Mutating a nanobody against DNA primase

Target, DNA primase (possibly a single domain): MDATQFDLFVAEALTTERETDTVLGPDELYGLYTSWCLIHKAQPDAAGALFVALRERGIDPENCEMAMTGPAAADYILASAPSLI

Starting nanobody, numbered sequentially along the chain: QVQLQESGGGLVQAGGSLRLSCAASGRTNSILLTAWFRQTPGKEREFVAAIIWFVDPTLYADSVKGRLTISRGNAKNTVSLQMNVLKPDDTAVYYCAALGLGRSGHYAYWGQGTQVTVSS

Structure prediction before any mutation:
């Protein structure tokens, strides 16, 4: 089976190597996903589709134990800080 | 709860250098980004520089590029702002700020500020 958009997102934007104790809830996961889509010039699917895809891969959006990483994490963090920047 | 404390401000002649430090204490392991801002009386707070703790990009305001460098400090949970070739226009209160992500979402913390005065 071909790799899906969601397989690439998980591989490139999420990691089990935690450098912080940050917690990714559903809103943070979708925000990170939309940043990944922007970088790859891809149209994002709805949040429900993302969460189904994450659960199929063993990632619970309500209890995510992975951390964010990569260029998408940088874009997401900067987009989330308008009150600072 | 995160507390931020700036240090290293003072009076310096134009062309001189200062090194500011921002030490974070408390629940610091949730911090994603640390930034420096500055403010002169009667003006809005101005972004200076930011560092993200676990990825590579640092960011600078155009007005300070090439003269100011943000980096991780020697101590854990410390960020430094090296300020070179200072100009009178750099006179301001410099604030450290941190953006964190916890179970309740994003939050920001601010320090009390440190005065930098650049004399002609």
């Amino acid at each position: 089976m071909d790799a899906t958009q969601f397989d690439l997102f998980v591989a490139e934007a999420l990691t089990t190597e935690r450098e912080t104790d940050t917690v990714l809830g559903p809103d943070e996961l979708y925000g990170l996903y939309t940043s990944w889509c922007l970088i790859h010039k891809a149209q994002p699917d709805a949040a429900g589709a993302l969460f189904v895809a994450l659960r199929e891969r063993g990632i619970d959006p309500e209890n995510c134990e992975m951390a964010m990483t990569g260029p998408a994490a940088a874009d997401y963090i900067l987009a989330s800080a308008p009150s600072l920047i | 709860q995160v507390q931020l404390q700036e240090s290293g401000g003072g009076l310096v002649q134009a062309g001189g250098s200062l090194r500011l430090s921002c030490a974070a204490s408390g629940r610091t392991n949730s911090i994603l980004l640390t930034a420096w801002f500055r403010q002169t009386p009667g003006k809005e707070r101005e972004f200076v520089a930011a560092i993200i703790w676990f990825v590579d990009p640092t960011l600078y305001a155009d007005s300070v590029k090439g003269r100011l460098t943000i980096s991780r400090g020697n101590a854990k949970n410390t960020v430094s702002l090296q300020m070179n070739v200072l100009k009178p226009d750099d006179t301001a209160v410099y604030y450290c700020a941190a953006l964190g992500l916890g179970r309740s979402g994003h939050y920001a913390y601010w320090g009390q500020g440190t005065q930098v005065t650049v004399s002609s």

Nothing here comes from a binding experiment: every structure and outcome is a prediction.

1. L32F/F54I enlarges a side chain in the nanobody's CDR1 and replaces an aromatic one in CDR2. The starting design has no reliable placement on the target, so neither old residue has known partners. Predicted binding is weaker. The mutant cannot be placed either, leaving no contacts to explain why.

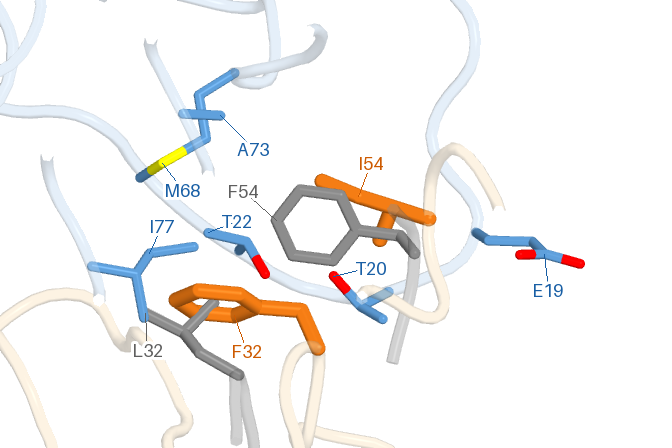
L32F/F54I near target Thr20, Met68 and Ile77, with old side chains gray, new ones orange and target residues blue. Only one of the repeated predictions is pictured each time, with dashes for its possible hydrogen bonds; only those that persist from model to model count as bonds in the text.

2. L33V/I52V/V55T shortens two hydrophobic side chains in CDR1 and CDR2 and makes a third more polar; their partners are likewise unknown. The calculation disfavors the combination. Docking remains uncertain, so no structural cause can be assigned.

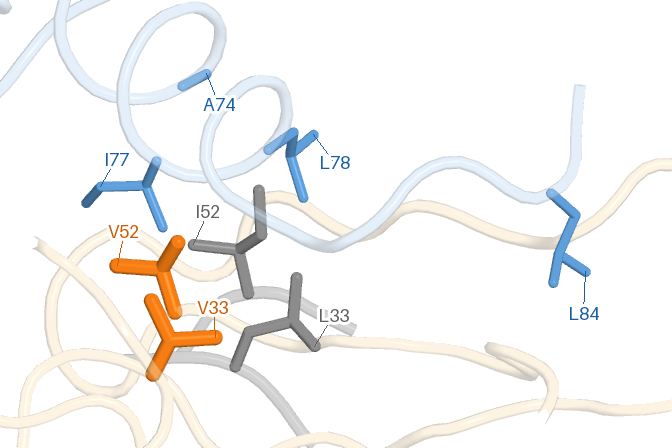
L33V and I52V beside target Ala74, Ile77, Leu78 and Leu84.

3. V55Y puts a large aromatic in place of a CDR2 valine with no established contacts. The mutation is predicted to be tolerated, with essentially no change. The binding mode is still unresolved, and the starting design remains the running best.

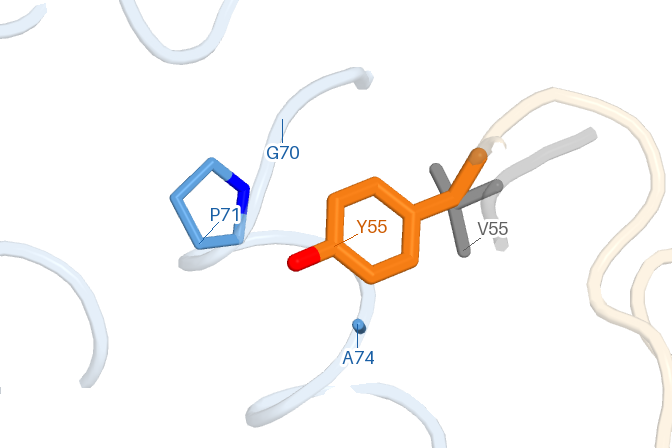
V55Y with target Gly70, Pro71 and Ala74.

4. H106F replaces a CDR3 histidine, whose partners are also unknown, with a nonpolar ring. It is predicted to improve binding and becomes the running best. The nanobody now docks convincingly, with Phe106 against target Tyr76 and Ser80. Phenylalanine is easier to strip of water than histidine, which probably suits it to this helical surface.

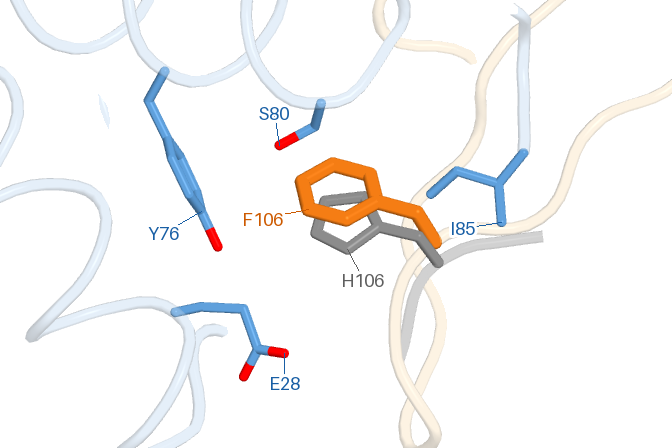
H106F near target Tyr76 and Ser80.

5. L32S changes a CDR1 leucine that rests against target Thr22, Met68 and Ile77. The modelled interface deteriorates. Ser32 keeps only Ile77, and the binder's Ile52 loses its own contact with that residue, although its Phe54 gains target Thr20. Serine appears too short and polar to span this largely hydrophobic patch.

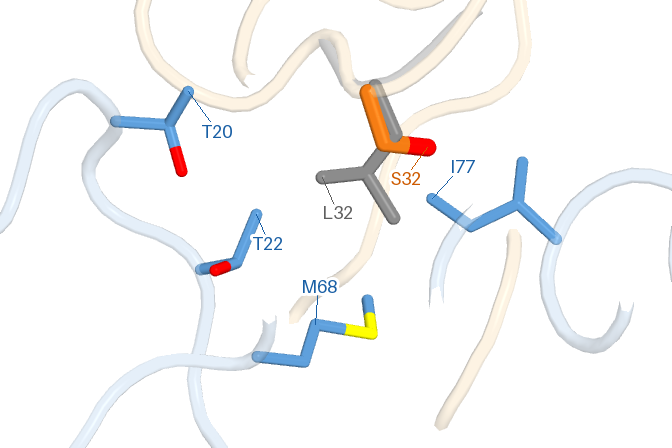
L32S among target Thr20, Thr22, Met68 and Ile77.

6. S30Y/F54V/L101F alters all three CDRs. Ser30 grazes target Thr22, Phe54 lies against target Glu19, Met68, Ala73 and Ile77, and Leu101 meets target Thr22 and Glu28. The set is predicted to impair binding. Tyr30 settles on Asp21 and Thr22 and Phe101 keeps the leucine's partners, but Val54 only brushes the surface the ring covered. That lost packing is the likeliest cause, though it is not tested alone.

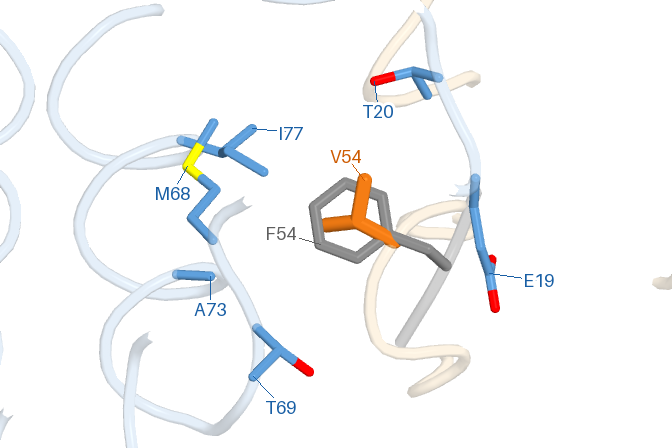
F54V with target Glu19, Met68, Ala73 and Ile77.

7. S30G/L32D/L33K removes one CDR1 side chain and puts charges at two other positions. Ser30 lightly touches target Thr22, Leu32 contacts target Thr22, Met68 and Ile77, and Leu33 also leans on Ile77. Predicted binding is much weaker, and no dependable docking remains. Burying charges against methionine and isoleucine is probably costly, and the glycine may also loosen the loop.

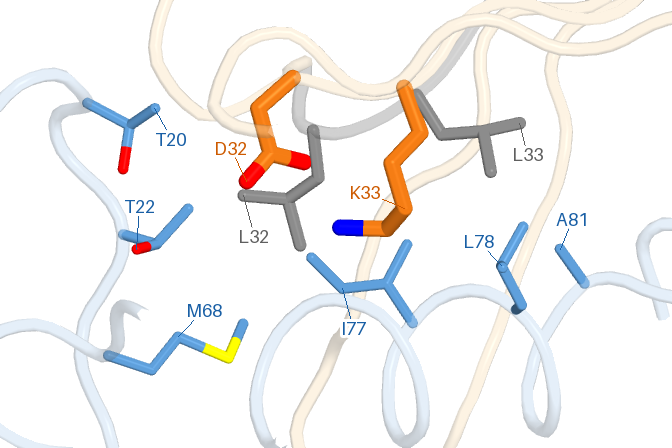
An overlay of L32D and L33K near target Met68, Ile77 and Leu78.

8. I31T/V55P/L99N again changes each CDR. Ile31 skims target Thr20, Val55 sits on target Ala74, and Leu99 lies against target Ser80 and Leu84. The calculation strongly disfavors this mutant and cannot place it reliably. Proline may distort CDR2, or asparagine may fit poorly beside Leu84, but the effects cannot be separated.

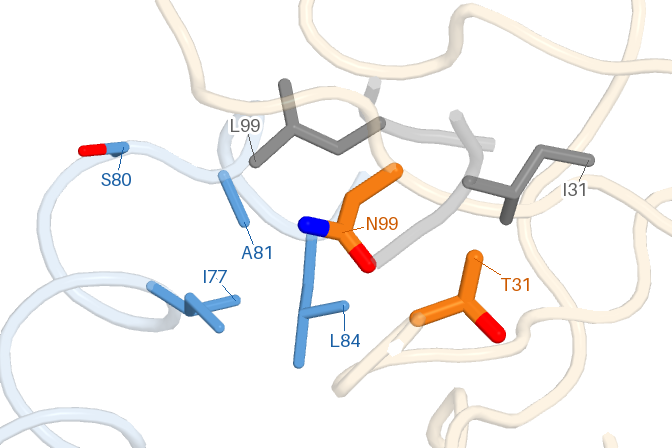
I31T and L99N with target Ile77, Ser80, Ala81 and Leu84.

9. S30L/P57F enlarges two residues at the fringe of the interface: Ser30 just reaches target Thr22, and Pro57 just reaches target Ala74. The pair is predicted to be advantageous and joins the running best. Leu30 packs against target Asp21, while Phe57 covers target Ala74 and Leu78. Turning glancing contacts into fuller ones seems to outweigh the losses elsewhere, as the binder's Ile52 and Leu59 leave Leu78 and its Leu99 leaves target Ser80.

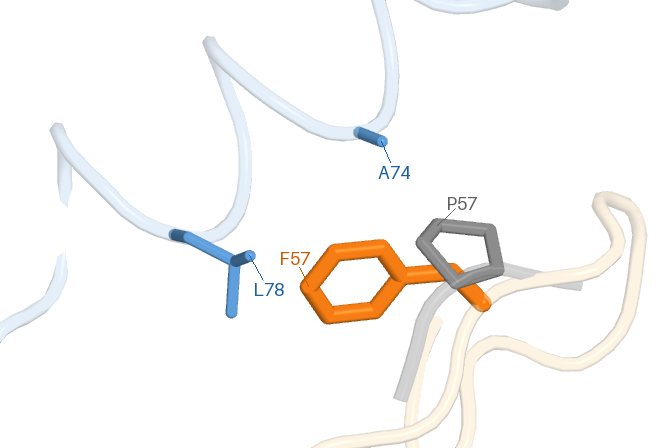
P57F beside target Ala74 and Leu78.

10. R27Y/N29Y/L30I changes the start of CDR1. Arg27 forms a salt bridge with target Asp21, Asn29 packs against target Thr20 and Asp21 and hydrogen-bonds to both through backbone atoms, and Leu30 rests on Asp21. The mutations are predicted to be very damaging. With no trustworthy complex left, the cause is uncertain; the salt bridge is necessarily lost, and tyrosine at 29 may crowd the close approach of the two backbones.

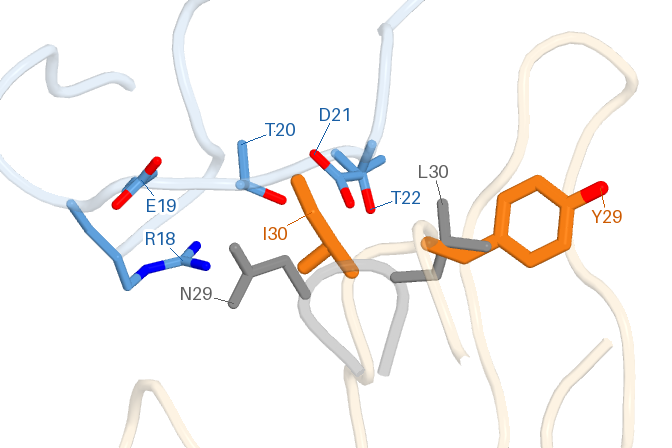
An overlay of N29Y and L30I along the target stretch from Arg18 to Thr22.

11. L30I/F57M/F106L keeps three positions hydrophobic while changing their shapes. Leu30 contacts target Asp21, Phe57 target Ala74 and Leu78, and Phe106 target Tyr76 and Ser80. Predicted binding weakens. Ile30 and Met57 make only faint contacts, and Leu106 holds Tyr76 but not Ser80, although the binder's Ile52 and Leu59 regain Leu78. Hydrophobicity alone appears insufficient without a matching shape.

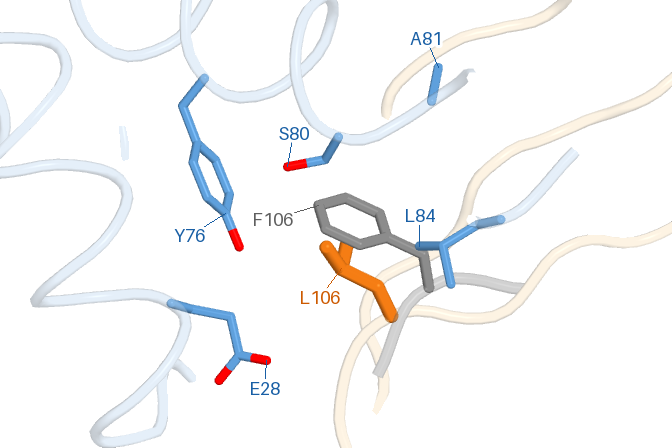
F106L near target Tyr76 and Ser80.

12. N29G/L33M modifies two CDR1 residues: Asn29, which packs and hydrogen-bonds against target Thr20 and Asp21, and Leu33, which touches target Ile77. The modelled interface improves, and both mutations are carried forward. Gly29 retains both hydrogen bonds, so these do not need the asparagine side chain, and Met33 reaches target Ile85 as well as Ile77. Either glycine's backbone freedom or methionine's longer reach could account for the gain.

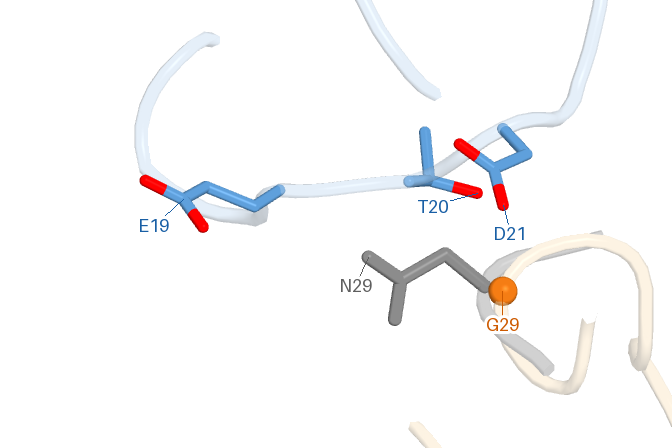
N29G alongside target Glu19, Thr20 and Asp21.

13. F54Y/R103W adds a hydroxyl to Phe54, now against target Arg18, Met68, Thr69, Ala73 and Ile77, and replaces CDR3's Arg103, which hardly touches target Val23. Predicted binding falls sharply. Tyr54 shifts onto target Thr22, Ala67 and Met68, hydrogen-bonding to the Met68 backbone. Trp103 packs against target Asp27, Tyr30 and Ala47, with a backbone hydrogen bond to Asp27. Meanwhile the binder's Gly29 and Leu30 lose Asp21 and its Leu32 loses Thr22, suggesting that the new contacts come at the price of CDR1's grip.

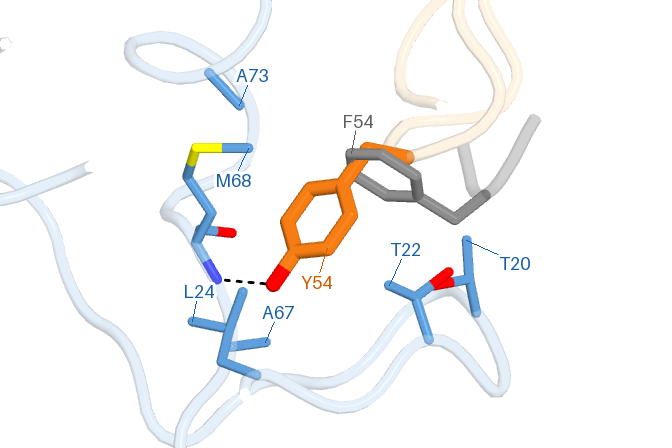
An overlay of F54Y near target Thr22, Ala67 and Met68.

14. V55I/S104G lengthens Val55, which now lies on target Thr69 and Gly70, and trims CDR3's Ser104, which has no consistent partner. The pair is predicted to impair binding severely. Ile55 makes no lasting contact, Gly104 grazes target Thr34, and the binder's Leu30 loses target Asp21. The nanobody seems to shift, though the contacts do not show why such modest changes cost so much.

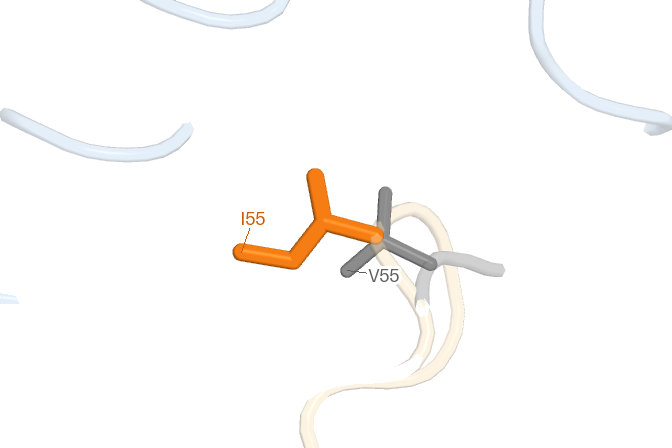
An overlay of V55I, with no target residue close enough to be drawn.

15. V55I/L99T/S104G makes the same two mutations and also replaces Leu99, which contacts target Ala81 and Leu84. This mutant is favored by the calculation and becomes the running best. Thr99 keeps Ala81, Ile55 sits on target Ala74, and Gly104 makes no stable contact. The binder's Leu32, Met33 and framework Phe37 gain target Thr20, Leu84 and Ser83, respectively. Only L99T separates this mutant from the previous one, so it makes the difference in this background, perhaps because a compact threonine lets the target helix settle closer.

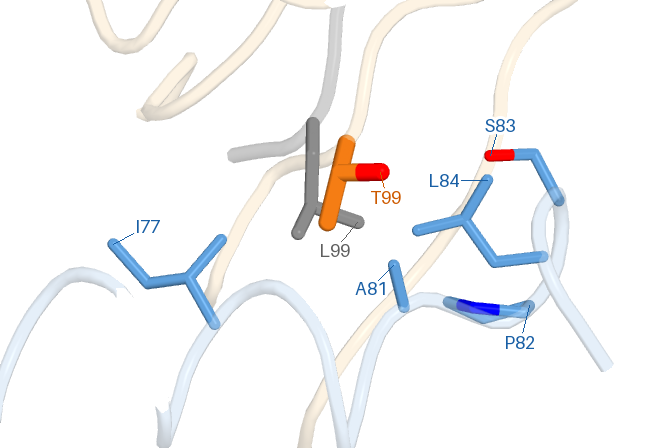
L99T with target Ala81, Ser83 and Leu84.

16. F54S/I55V shrinks two neighbors in CDR2. Phe54 covers target Glu19, Thr20, Met68, Ala73 and Ile77, and Ile55 touches target Ala74. The modelled interface deteriorates badly. Ser54 merely brushes Glu19 and Met68, while Val55 moves to target Thr69. In the binder's framework, Phe37 and Trp110 lose target Ser83, Trp110 picks up Leu84, and Phe47 slides from Leu84 to Ile85. Valine served at 55 in earlier running bests, so the missing ring is the more probable cause.

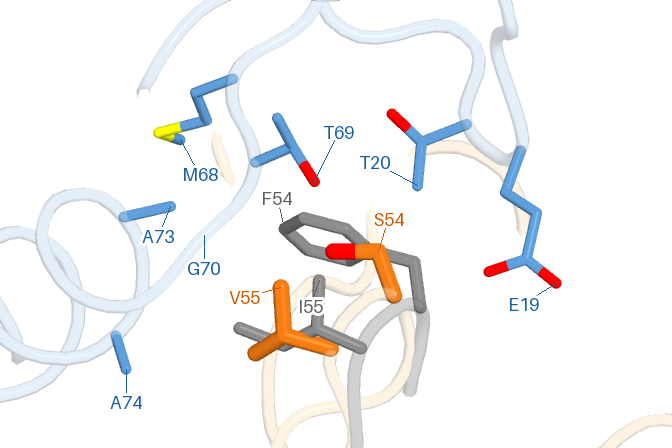
F54S/I55V near target Glu19, Met68, Thr69 and Ala74.

17. L32D/F54L/F106S changes a well-connected residue in each CDR. Leu32 contacts target Thr20, Thr22, Met68 and Ile77; Phe54 shares much of that patch; and Phe106 lies on target Tyr76, Ser80 and Pro82. The combination is predicted to be highly damaging, and the nanobody can no longer be docked with confidence. Removing two rings while putting a charge beside Met68 and Ile77 probably undermines both patches at once.

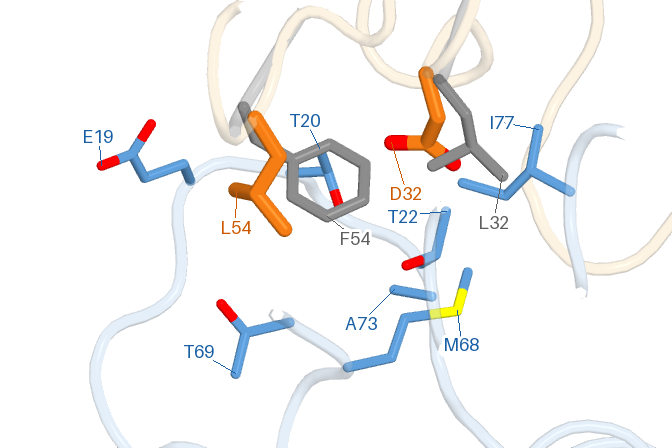
An overlay of L32D and F54L near target Thr20, Met68 and Ile77.

The best design overall is mutant 15, which carries N29G/S30L/L33M/V55I/P57F/L99T/S104G/H106F. It has a confidently modelled interface, and its predicted binding is far stronger than that of the starting design.

Final sequence: QVQLQESGGGLVQAGGSLRLSCAASGRTGLILMTAWFRQTPGKEREFVAAIIWFIDFTLYADSVKGRLTISRGNAKNTVSLQMNVLKPDDTAVYYCAATGLGRGGFYAYWGQGTQVTVSS

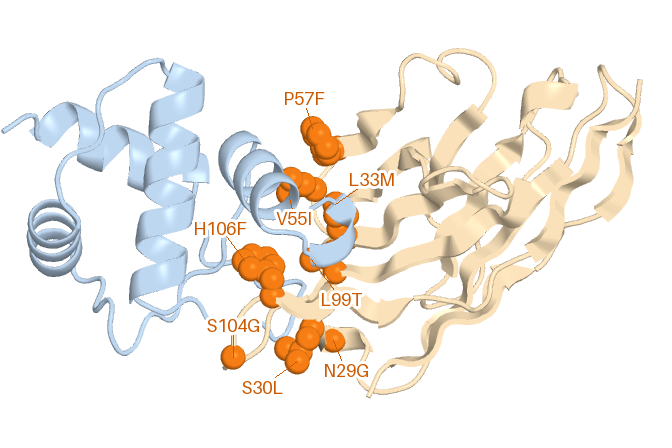
The final complex, with the target pale blue, the binder pale orange and side chains that differ from the start as orange spheres.

For this target, the predictions favor a mostly hydrophobic surface fitted to the helix around target Ile77 and its neighboring loops. Binder Leu32 and Phe54 share the patch formed by target Thr20, Met68 and Ile77. Every mutant that replaces either is disfavored, although only L32S is tested alone. Phenylalanine at binder position 106, against target Tyr76, Ser80 and Pro82, is the one single mutation predicted to improve binding.

Around these anchors, the calculation favors nonpolar side chains at binder positions 33, 52, 55, 57 and 59 to cover target Ala74, Ile77 and Leu78. A compact threonine at 99 suits target Ala81, at least alongside Ile55 and Gly104, and framework Phe37, Phe47 and Trp110 meet target Ser83 and Leu84. On the loop side, binder Gly29 pairs its backbone with target Asp21, while Leu30 and Leu101 rest on target Thr22.

The predictions argue against charged or small polar residues at the hydrophobic anchors, against giving up the rings at 54, 57 and 106, and against bulky additions that draw CDR1 away from target Asp21 and Thr22. Most of these lessons come from combined mutations, and mutants 14 and 15 show how much a mutation's predicted effect can depend on those that accompany it.